Substitutions in a Minibinder Directed at an Actinomycetospora Protein

A tyrosine on a largely hydrophobic helix is the landmark of the site examined here. It belongs to a septum formation-related domain-containing protein from Actinomycetospora, possibly represented by a single domain, and the starting design is a minibinder of 87 residues. All structures and effects described here are computed, and none has been confirmed by experiment.

Target sequence: MVFAAGALVGGWRPFSSQPDVYTFGPGGDLPAFTLFDGQCATGTLGAGTAYTDSTNTPCGDPHDVEVVGTGTPLNSSREVSYPGAAAFADYGRAFCAMVVASGQVAESSGGVDKSDLRVAAVVPAQAVFDEPNGTASGSSGGRLVSCVISRSDGQKLTDRFAVI

Starting design: RSWVFYFIKDFLSRPNRNSFFLYLMFDYFDDDDDDDDDGEEAFLEAADAFLEEMLEYYKESGSSDLVEFFETMLRLAREELERIRNQ

Co-folded model of the target and the binder:
Amino acid sequence: MVFAAGALVGGWRPFSSQPDVYTFGPGGDLPAFTLFDGQCATGTLGAGTAYTDSTNTPCGDPHDVEVVGTGTPLNSSREVSYPGAAAFADYGRAFCAMVVASGQVAESSGGVDKSDLRVAAVVPAQAVFDEPNGTASGSSGGRLVSCVISRSDGQKLTDRFAVI
Amino acid sequence: RSWVFYFIKDFLSRPNRNSFFLYLMFDYFDDDDDDDDDGEEAFLEAADAFLEEMLEYYKESGSSDLVEFFETMLRLAREELERIRNQ
Repeated sequence: MVFAAGALVGGWRPFSSQPDVYTFGPGGDLPAFTLFDGQCATGTLGAGTAYTDSTNTPCGDPHDVEVVGTGTPLNSSREVSYPGAAAFADYGRAFCAMVVASGQVAESSGGVDKSDLRVAAVVPAQAVFDEPNGTASGSSGGRLVSCVISRSDGQKLTDRFAVI
Repeated sequence: RSWVFYFIKDFLSRPNRNSFFLYLMFDYFDDDDDDDDDGEEAFLEAADAFLEEMLEYYKESGSSDLVEFFETMLRLAREELERIRNQ
């Protein structure tokens, strides 16, 4: 059964479900996102957490999110314009689906199954994309695309899922 | 080069343990044949074919959670191909 009638790309979700894609930076869903591959952190995506070094957490300690994949397909050395929020969200969602499907995420860890995880993409807001060397994103992070896992039930994780 | 080209190229270059993905990637994409600006249409045509086969793979394997996302990637490739061909 497909329930697409209430799902608007880049819009408000009528079911109060968490989005599959978040933006970071000024005007975005998250004020900051400086995490990198394999980093675990406290603070939920739904809370609008500012992910900085102060939120970093060892993956063996209780944590809310883990970064399981990153990329910079439109890094600042490439002469491309911001794709638009909808297109970037579409890409982020697809990128993360492939990260999960490519064997980069363990099938179970710390007593939690992969099927109990929620995956969300984190992509730059336009302001950060347009000024990638600004203070909100650090040096090369202004065009970073990240895949973030968390527990579907909102509980904490206590072990790493990323496969080295 | 378009943002679609870079999105797909980066996507294809990532490590992947799925043997069917790797087989198809090498089948549709040679290492160094066309990396310059003149090859964007050819690259996207190869990507379209590759993405269509990956979509069918996930439809048949029952991995329905990925079907919608490969449909998205395929749509992006086809829209950009149409744009290029209508210039």

The binder initially engages the target through its first and third helices. On the first, Trp3, Tyr6 and Phe7 cover a target loop containing Pro73 and Leu74, with Phe7 also reaching the landmark Tyr91. The third lies along the target helix from Asp90 to Ala101. Every substitution is made in the binder, and each candidate is compared with the current lead, at first the starting design.

Against the target, the R17P variant is predicted to perform worse than the current lead. Binder Arg17, at the end of the first helix, has no steady target contact, yet with proline no reliable complex is obtained. Contacts do not explain this, although proline may distort the local backbone.

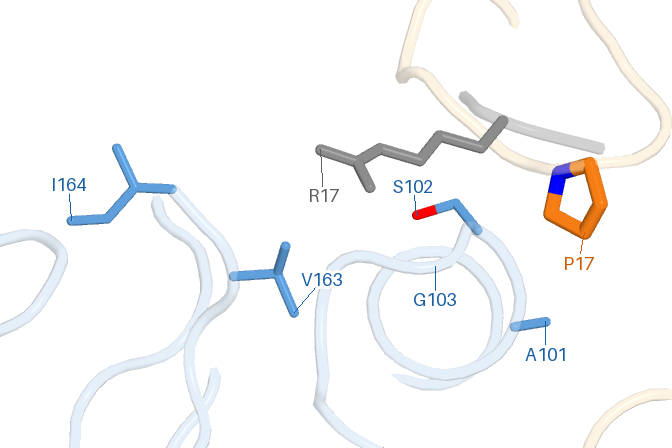
R17P is overlaid on the earlier pose near target Ala101, Ser102 and Gly103, with the old side chain gray, the new one orange and target residues blue. Only one of the repeated predictions is pictured each time, with dashes for its possible hydrogen bonds; the text follows the consensus of the predictions, so the two can differ.

The F21N variant of the binder is expected to lose affinity. Phe21 lies in a binder loop without persistently touching the target, and the asparagine variant cannot be placed with confidence. The hydrophobic ring may support the binder's own fold.

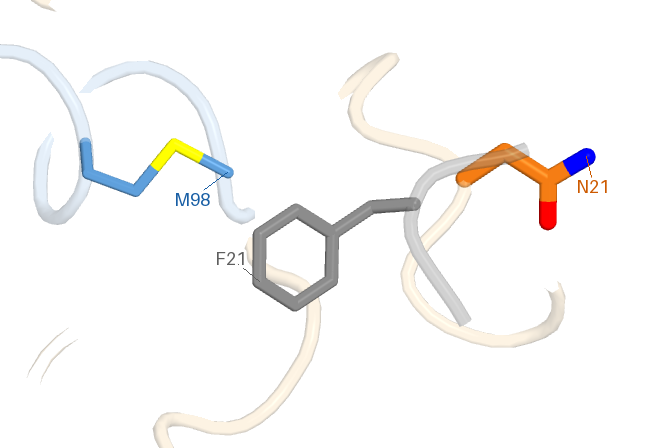
F21N is overlaid on the earlier pose beside target Met98.

Following F7Y and L66V together, the complex shows severely impaired predicted binding. Binder Phe7 had rested against target Pro73, Leu74, Phe88 and Tyr91, and Leu66, in the third helix, against Ala101; the variant has no dependable pose. A hydroxyl in a nonpolar pocket or a shorter, helix-disfavoring valine could be responsible, and the two cannot be separated.

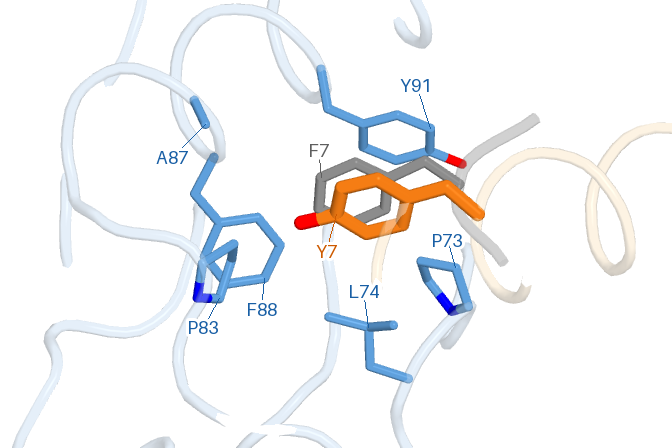
F7Y is shown with target Pro73, Leu74, Phe88 and Tyr91.

F69Y, in the third helix, is predicted to strengthen binding. Where phenylalanine met only target Ala94, tyrosine also reaches Arg93 and Ala97, and binder Phe11 settles onto Ala94. This broader coverage may outweigh the loss of binder Tyr6's contact with target Arg78 and of binder Arg14's hydrogen bond to the Thr70 backbone. The candidate becomes the current lead.

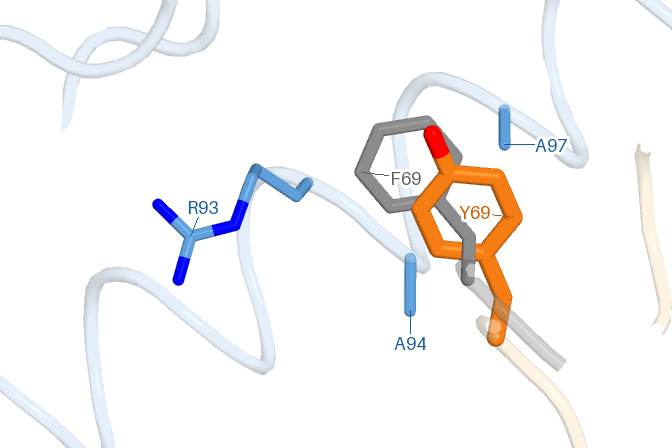
F69Y is shown with target Arg93, Ala94 and Ala97.

The P15A variant performs better against the target than the current lead, according to the prediction. Binder Pro15 only grazed target Ser102, and alanine only grazes Met98, while binder Tyr6 recovers its contact with Arg78. Such light contacts explain little; more plausibly, alanine regularizes the first helix by restoring a backbone hydrogen-bond donor. P15A is carried forward.

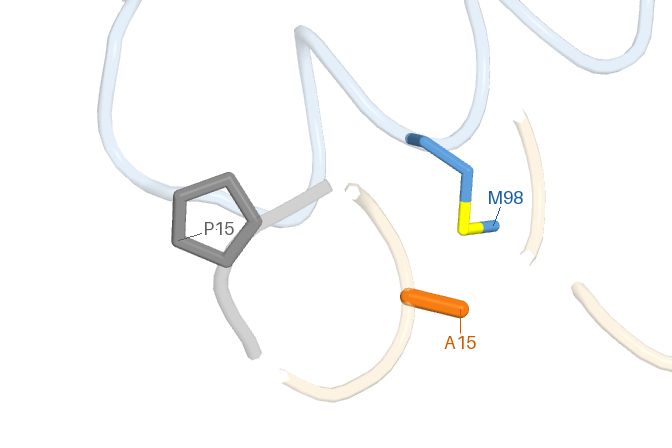
P15A is shown beside target Met98, with the old binder overlaid on the new pose.

With Y69A, the binder gains predicted affinity. Alanine gives up the tyrosine's contacts with target Arg93 and Ala97 and retains only Ala94, so the broader coverage is evidently dispensable. A small side chain that favors helix may let the two proteins sit together more comfortably, though the contacts alone do not show why. Ala69 replaces tyrosine in the current lead.

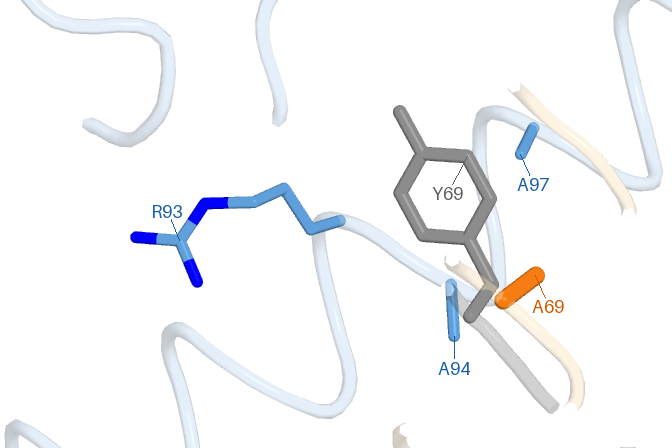
Y69A is shown with target Arg93, Ala94 and Ala97.

Following W3M, modelled binding is essentially unchanged. Near the start of the first helix, tryptophan covered target Leu74, Pro83 and Ala87; methionine keeps the first two and trades Ala87 for Pro73 and Phe129. Binder Phe7 shifts from Leu74 toward Ala87, among other rearrangements. A flexible hydrophobic chain apparently serves as well as the ring, and the current lead keeps Trp3.

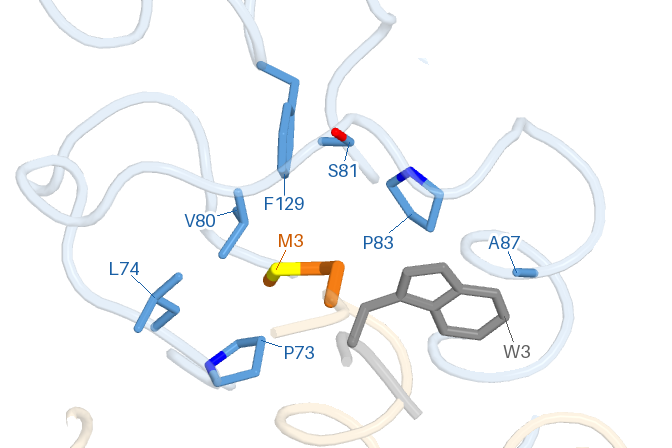
W3M is shown with target Pro73, Leu74, Pro83, Ala87 and Phe129.

Y6D is expected to weaken binding. Binder Tyr6 lay across target Leu74, Arg78 and Val80. Aspartate still touches Leu74 and forms a salt bridge with Arg78, but loses Val80. Binder Arg1 also comes close to the like-charged Arg78, and the binder's contacts with Thr70 and Ser102 lapse. An exposed ion pair seems a poor replacement for a ring covering nonpolar surface, so Tyr6 stays.

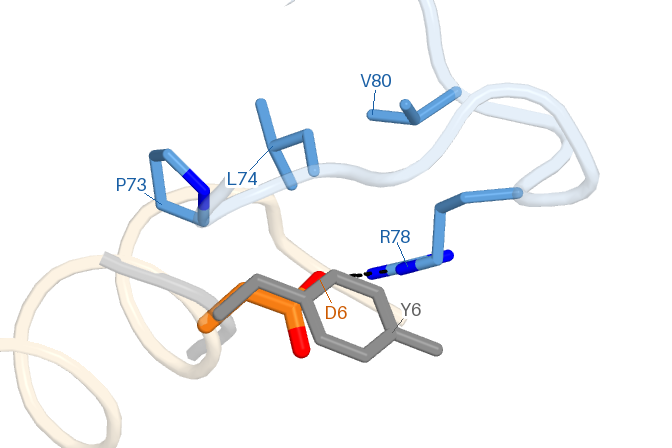
Y6D is shown with target Leu74, Arg78 and Val80.

Against the target, the F11I variant is computed to be on par with the current lead. Binder Phe11 contacted target Ala94 and Met98, and isoleucine adds Tyr91 and Phe95. Further along the first helix, however, Arg14, Ala15 and Asn18 lose interactions with target Thr70, Met98 and Ser102, respectively. Gains and losses may cancel, and Phe11 is retained.

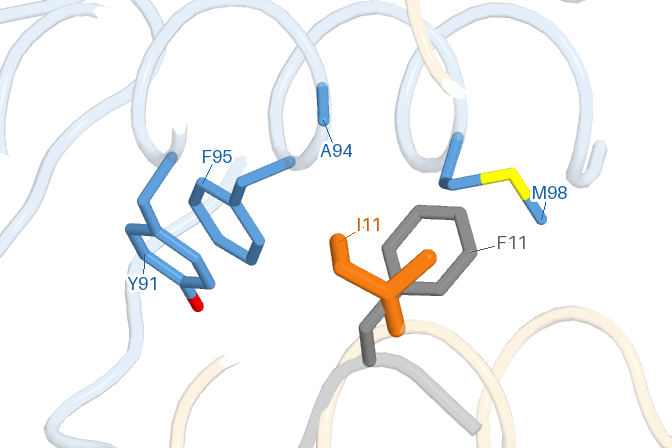
F11I is shown with target Tyr91, Ala94, Phe95 and Met98.

The F7L variant of the binder keeps its predicted affinity. Leucine preserves the phenylalanine's contacts with target Pro73, Leu74 and Tyr91 but falls short of Pro83 and Phe88. Nonpolar cover of the nearer residues thus appears sufficient, even without an aromatic ring. The current lead is unchanged.

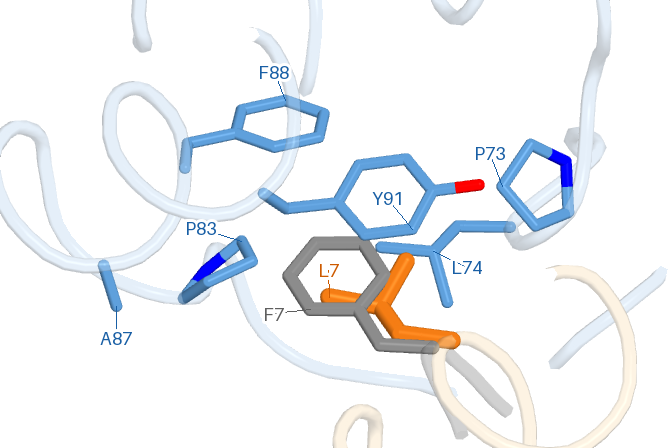
F7L is shown with target Pro73, Leu74, Pro83, Phe88 and Tyr91.

Following D10G and N18I, both in the first helix, predicted binding is greatly impaired. Binder Asp10 had touched target Pro73 and hydrogen-bonded to Tyr91, while Asn18 lay against Ser102. The double variant yields no trustworthy arrangement on the target. Glycine removes a hydrogen-bonding side chain and may loosen the helix, whereas isoleucine puts a nonpolar group where a polar one met serine. Either could contribute, and neither is kept.

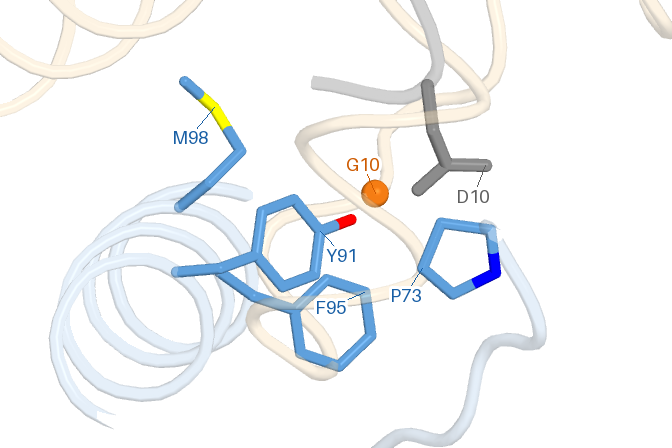
D10G is overlaid on the earlier pose near target Pro73, Tyr91 and Phe95.

F7L combined with R14Q is predicted to leave binding about the same. Leucine again holds target Pro73, Leu74 and Tyr91 without Pro83 or Phe88. In the first helix, Gln14 keeps the arginine's contacts with target Phe95 and Met98 but exchanges the hydrogen bond to the Thr70 backbone for one to Gln104, which binder Asn18 also engages. Since F7L alone is neutral, this exchange probably matters little. The pair is not adopted.

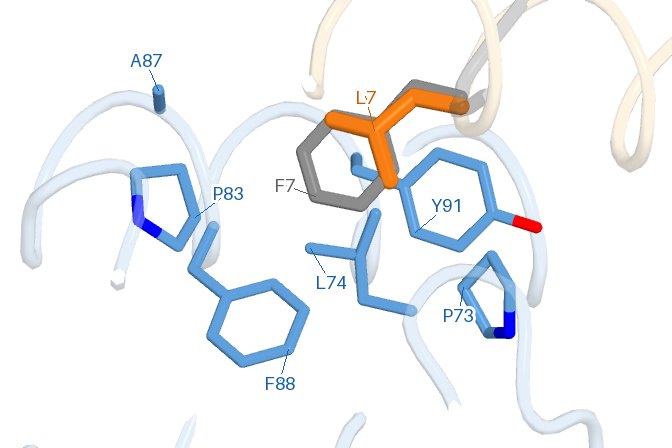
F7L is shown in the double variant with target Pro73, Leu74, Phe88 and Tyr91.

The A69L variant is predicted to perform far worse against the target than the current lead. Leucine extends beyond target Ala94 to Ala97 and Met98, while binder Phe11 loses Ala94 and Ala15 loses Met98. Size alone is an inadequate explanation, because the larger tyrosine was accommodated. Unlike the flat rings, leucine reaches Met98, and its forked shape may crowd the first helix off that surface. Ala69 remains.

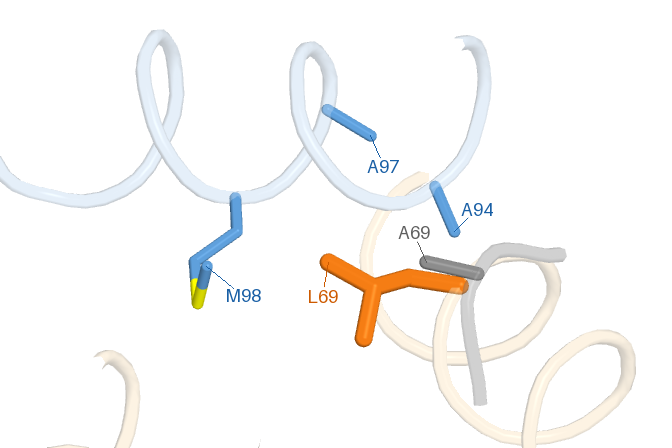
A69L is shown with target Ala94, Ala97 and Met98.

With R75K, the binder is expected to retain its affinity. Arg75, in the third helix, forms a salt bridge with target Asp90, whereas lysine makes no lasting target contact. The bridge probably contributes little, perhaps because water competes for it, although lysine does preserve the positive charge nearby. The current lead keeps arginine.

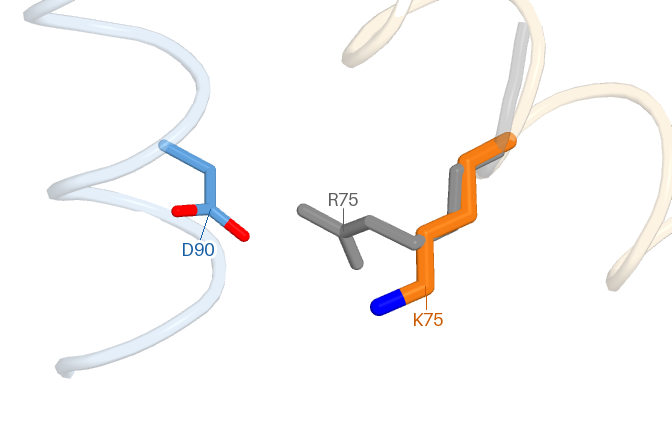
R75K is shown beside target Asp90.

Following R14N, the complex shows no real change in computed binding. Asparagine still touches target Phe95 but gives up Met98 and the hydrogen bond to the Thr70 backbone. Binder Phe11 gains Phe95, and Asn18 hydrogen-bonds to Gln104. As with glutamine, neighbors seem able to compensate for the arginine, which nevertheless stays in the current lead.

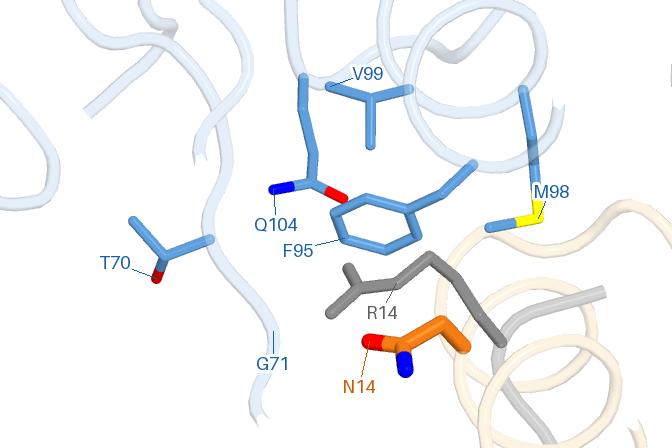
R14N is shown with target Thr70, Phe95, Met98 and Gln104.

D10H together with M73V is predicted to strengthen binding. Histidine keeps the aspartate's contact with target Pro73 and its hydrogen bond to Tyr91, while adding packing against Gly71, Tyr91 and Phe95. In the third helix, binder Met73 had touched Tyr91, but valine merely brushes Ala94. Binder Phe11 now meets Tyr91 and Phe95, and its backbone hydrogen-bonds to Tyr91. The first helix may enclose the tyrosine better as the methionine withdraws, but neither substitution can be credited alone. Both are carried forward.

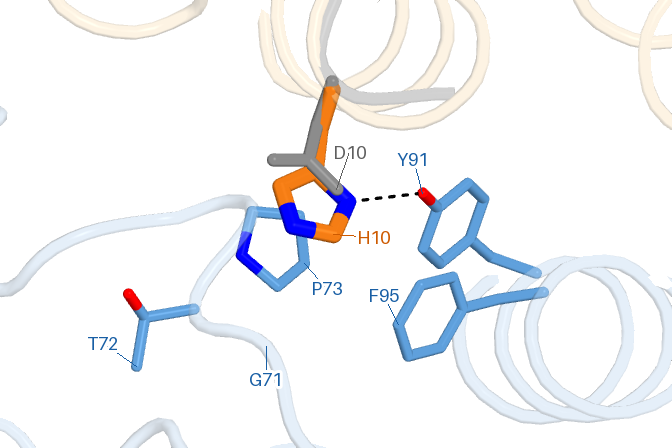
D10H is shown with target Gly71, Pro73, Tyr91 and Phe95.

This candidate is the best design overall. It differs from the start by D10H, P15A, F69A and M73V, has a confidently modelled interface, and is predicted to bind far better than the starting design.

Final design: RSWVFYFIKHFLSRANRNSFFLYLMFDYFDDDDDDDDDGEEAFLEAADAFLEEMLEYYKESGSSDLVEAFETVLRLAREELERIRNQ

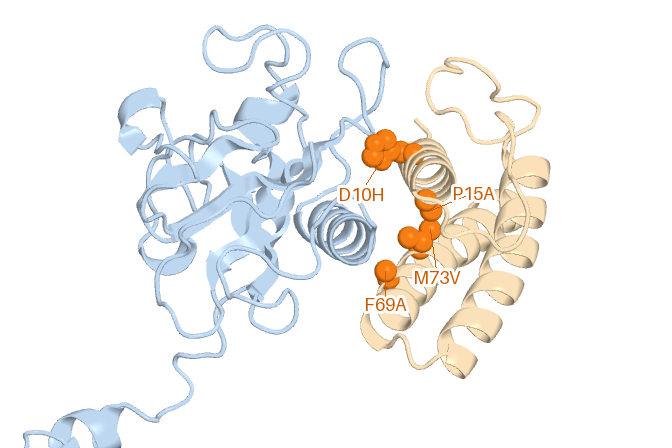
The whole final complex is shown with the target pale blue, the binder pale orange and the side chains that differ from the start as orange spheres.

The predictions favor a binder whose first helix covers the target's Pro73–Leu74 loop and the helical face bearing Tyr91, Ala94, Phe95 and Met98. Binder positions 3, 7 and 11 suit hydrophobic side chains, with methionine, leucine and isoleucine, respectively, matching the original rings, while position 6 prefers tyrosine to aspartate. Around target Tyr91, the favored combination is a hydrogen-bonding histidine at binder position 10 with valine at 73. Alanine is preferred at 15, within the first helix, and at 69, opposite target Ala94. The hydrogen bond from binder Arg14 and the salt bridge from Arg75 appear replaceable.

The same predictions argue against leucine at binder position 69, proline at 17, asparagine at 21, and the pairs F7Y with L66V and D10G with N18I. Added contacts are not reliably favorable: this target seems best served by close nonpolar packing from an undistorted first helix, with a third helix that leaves it room.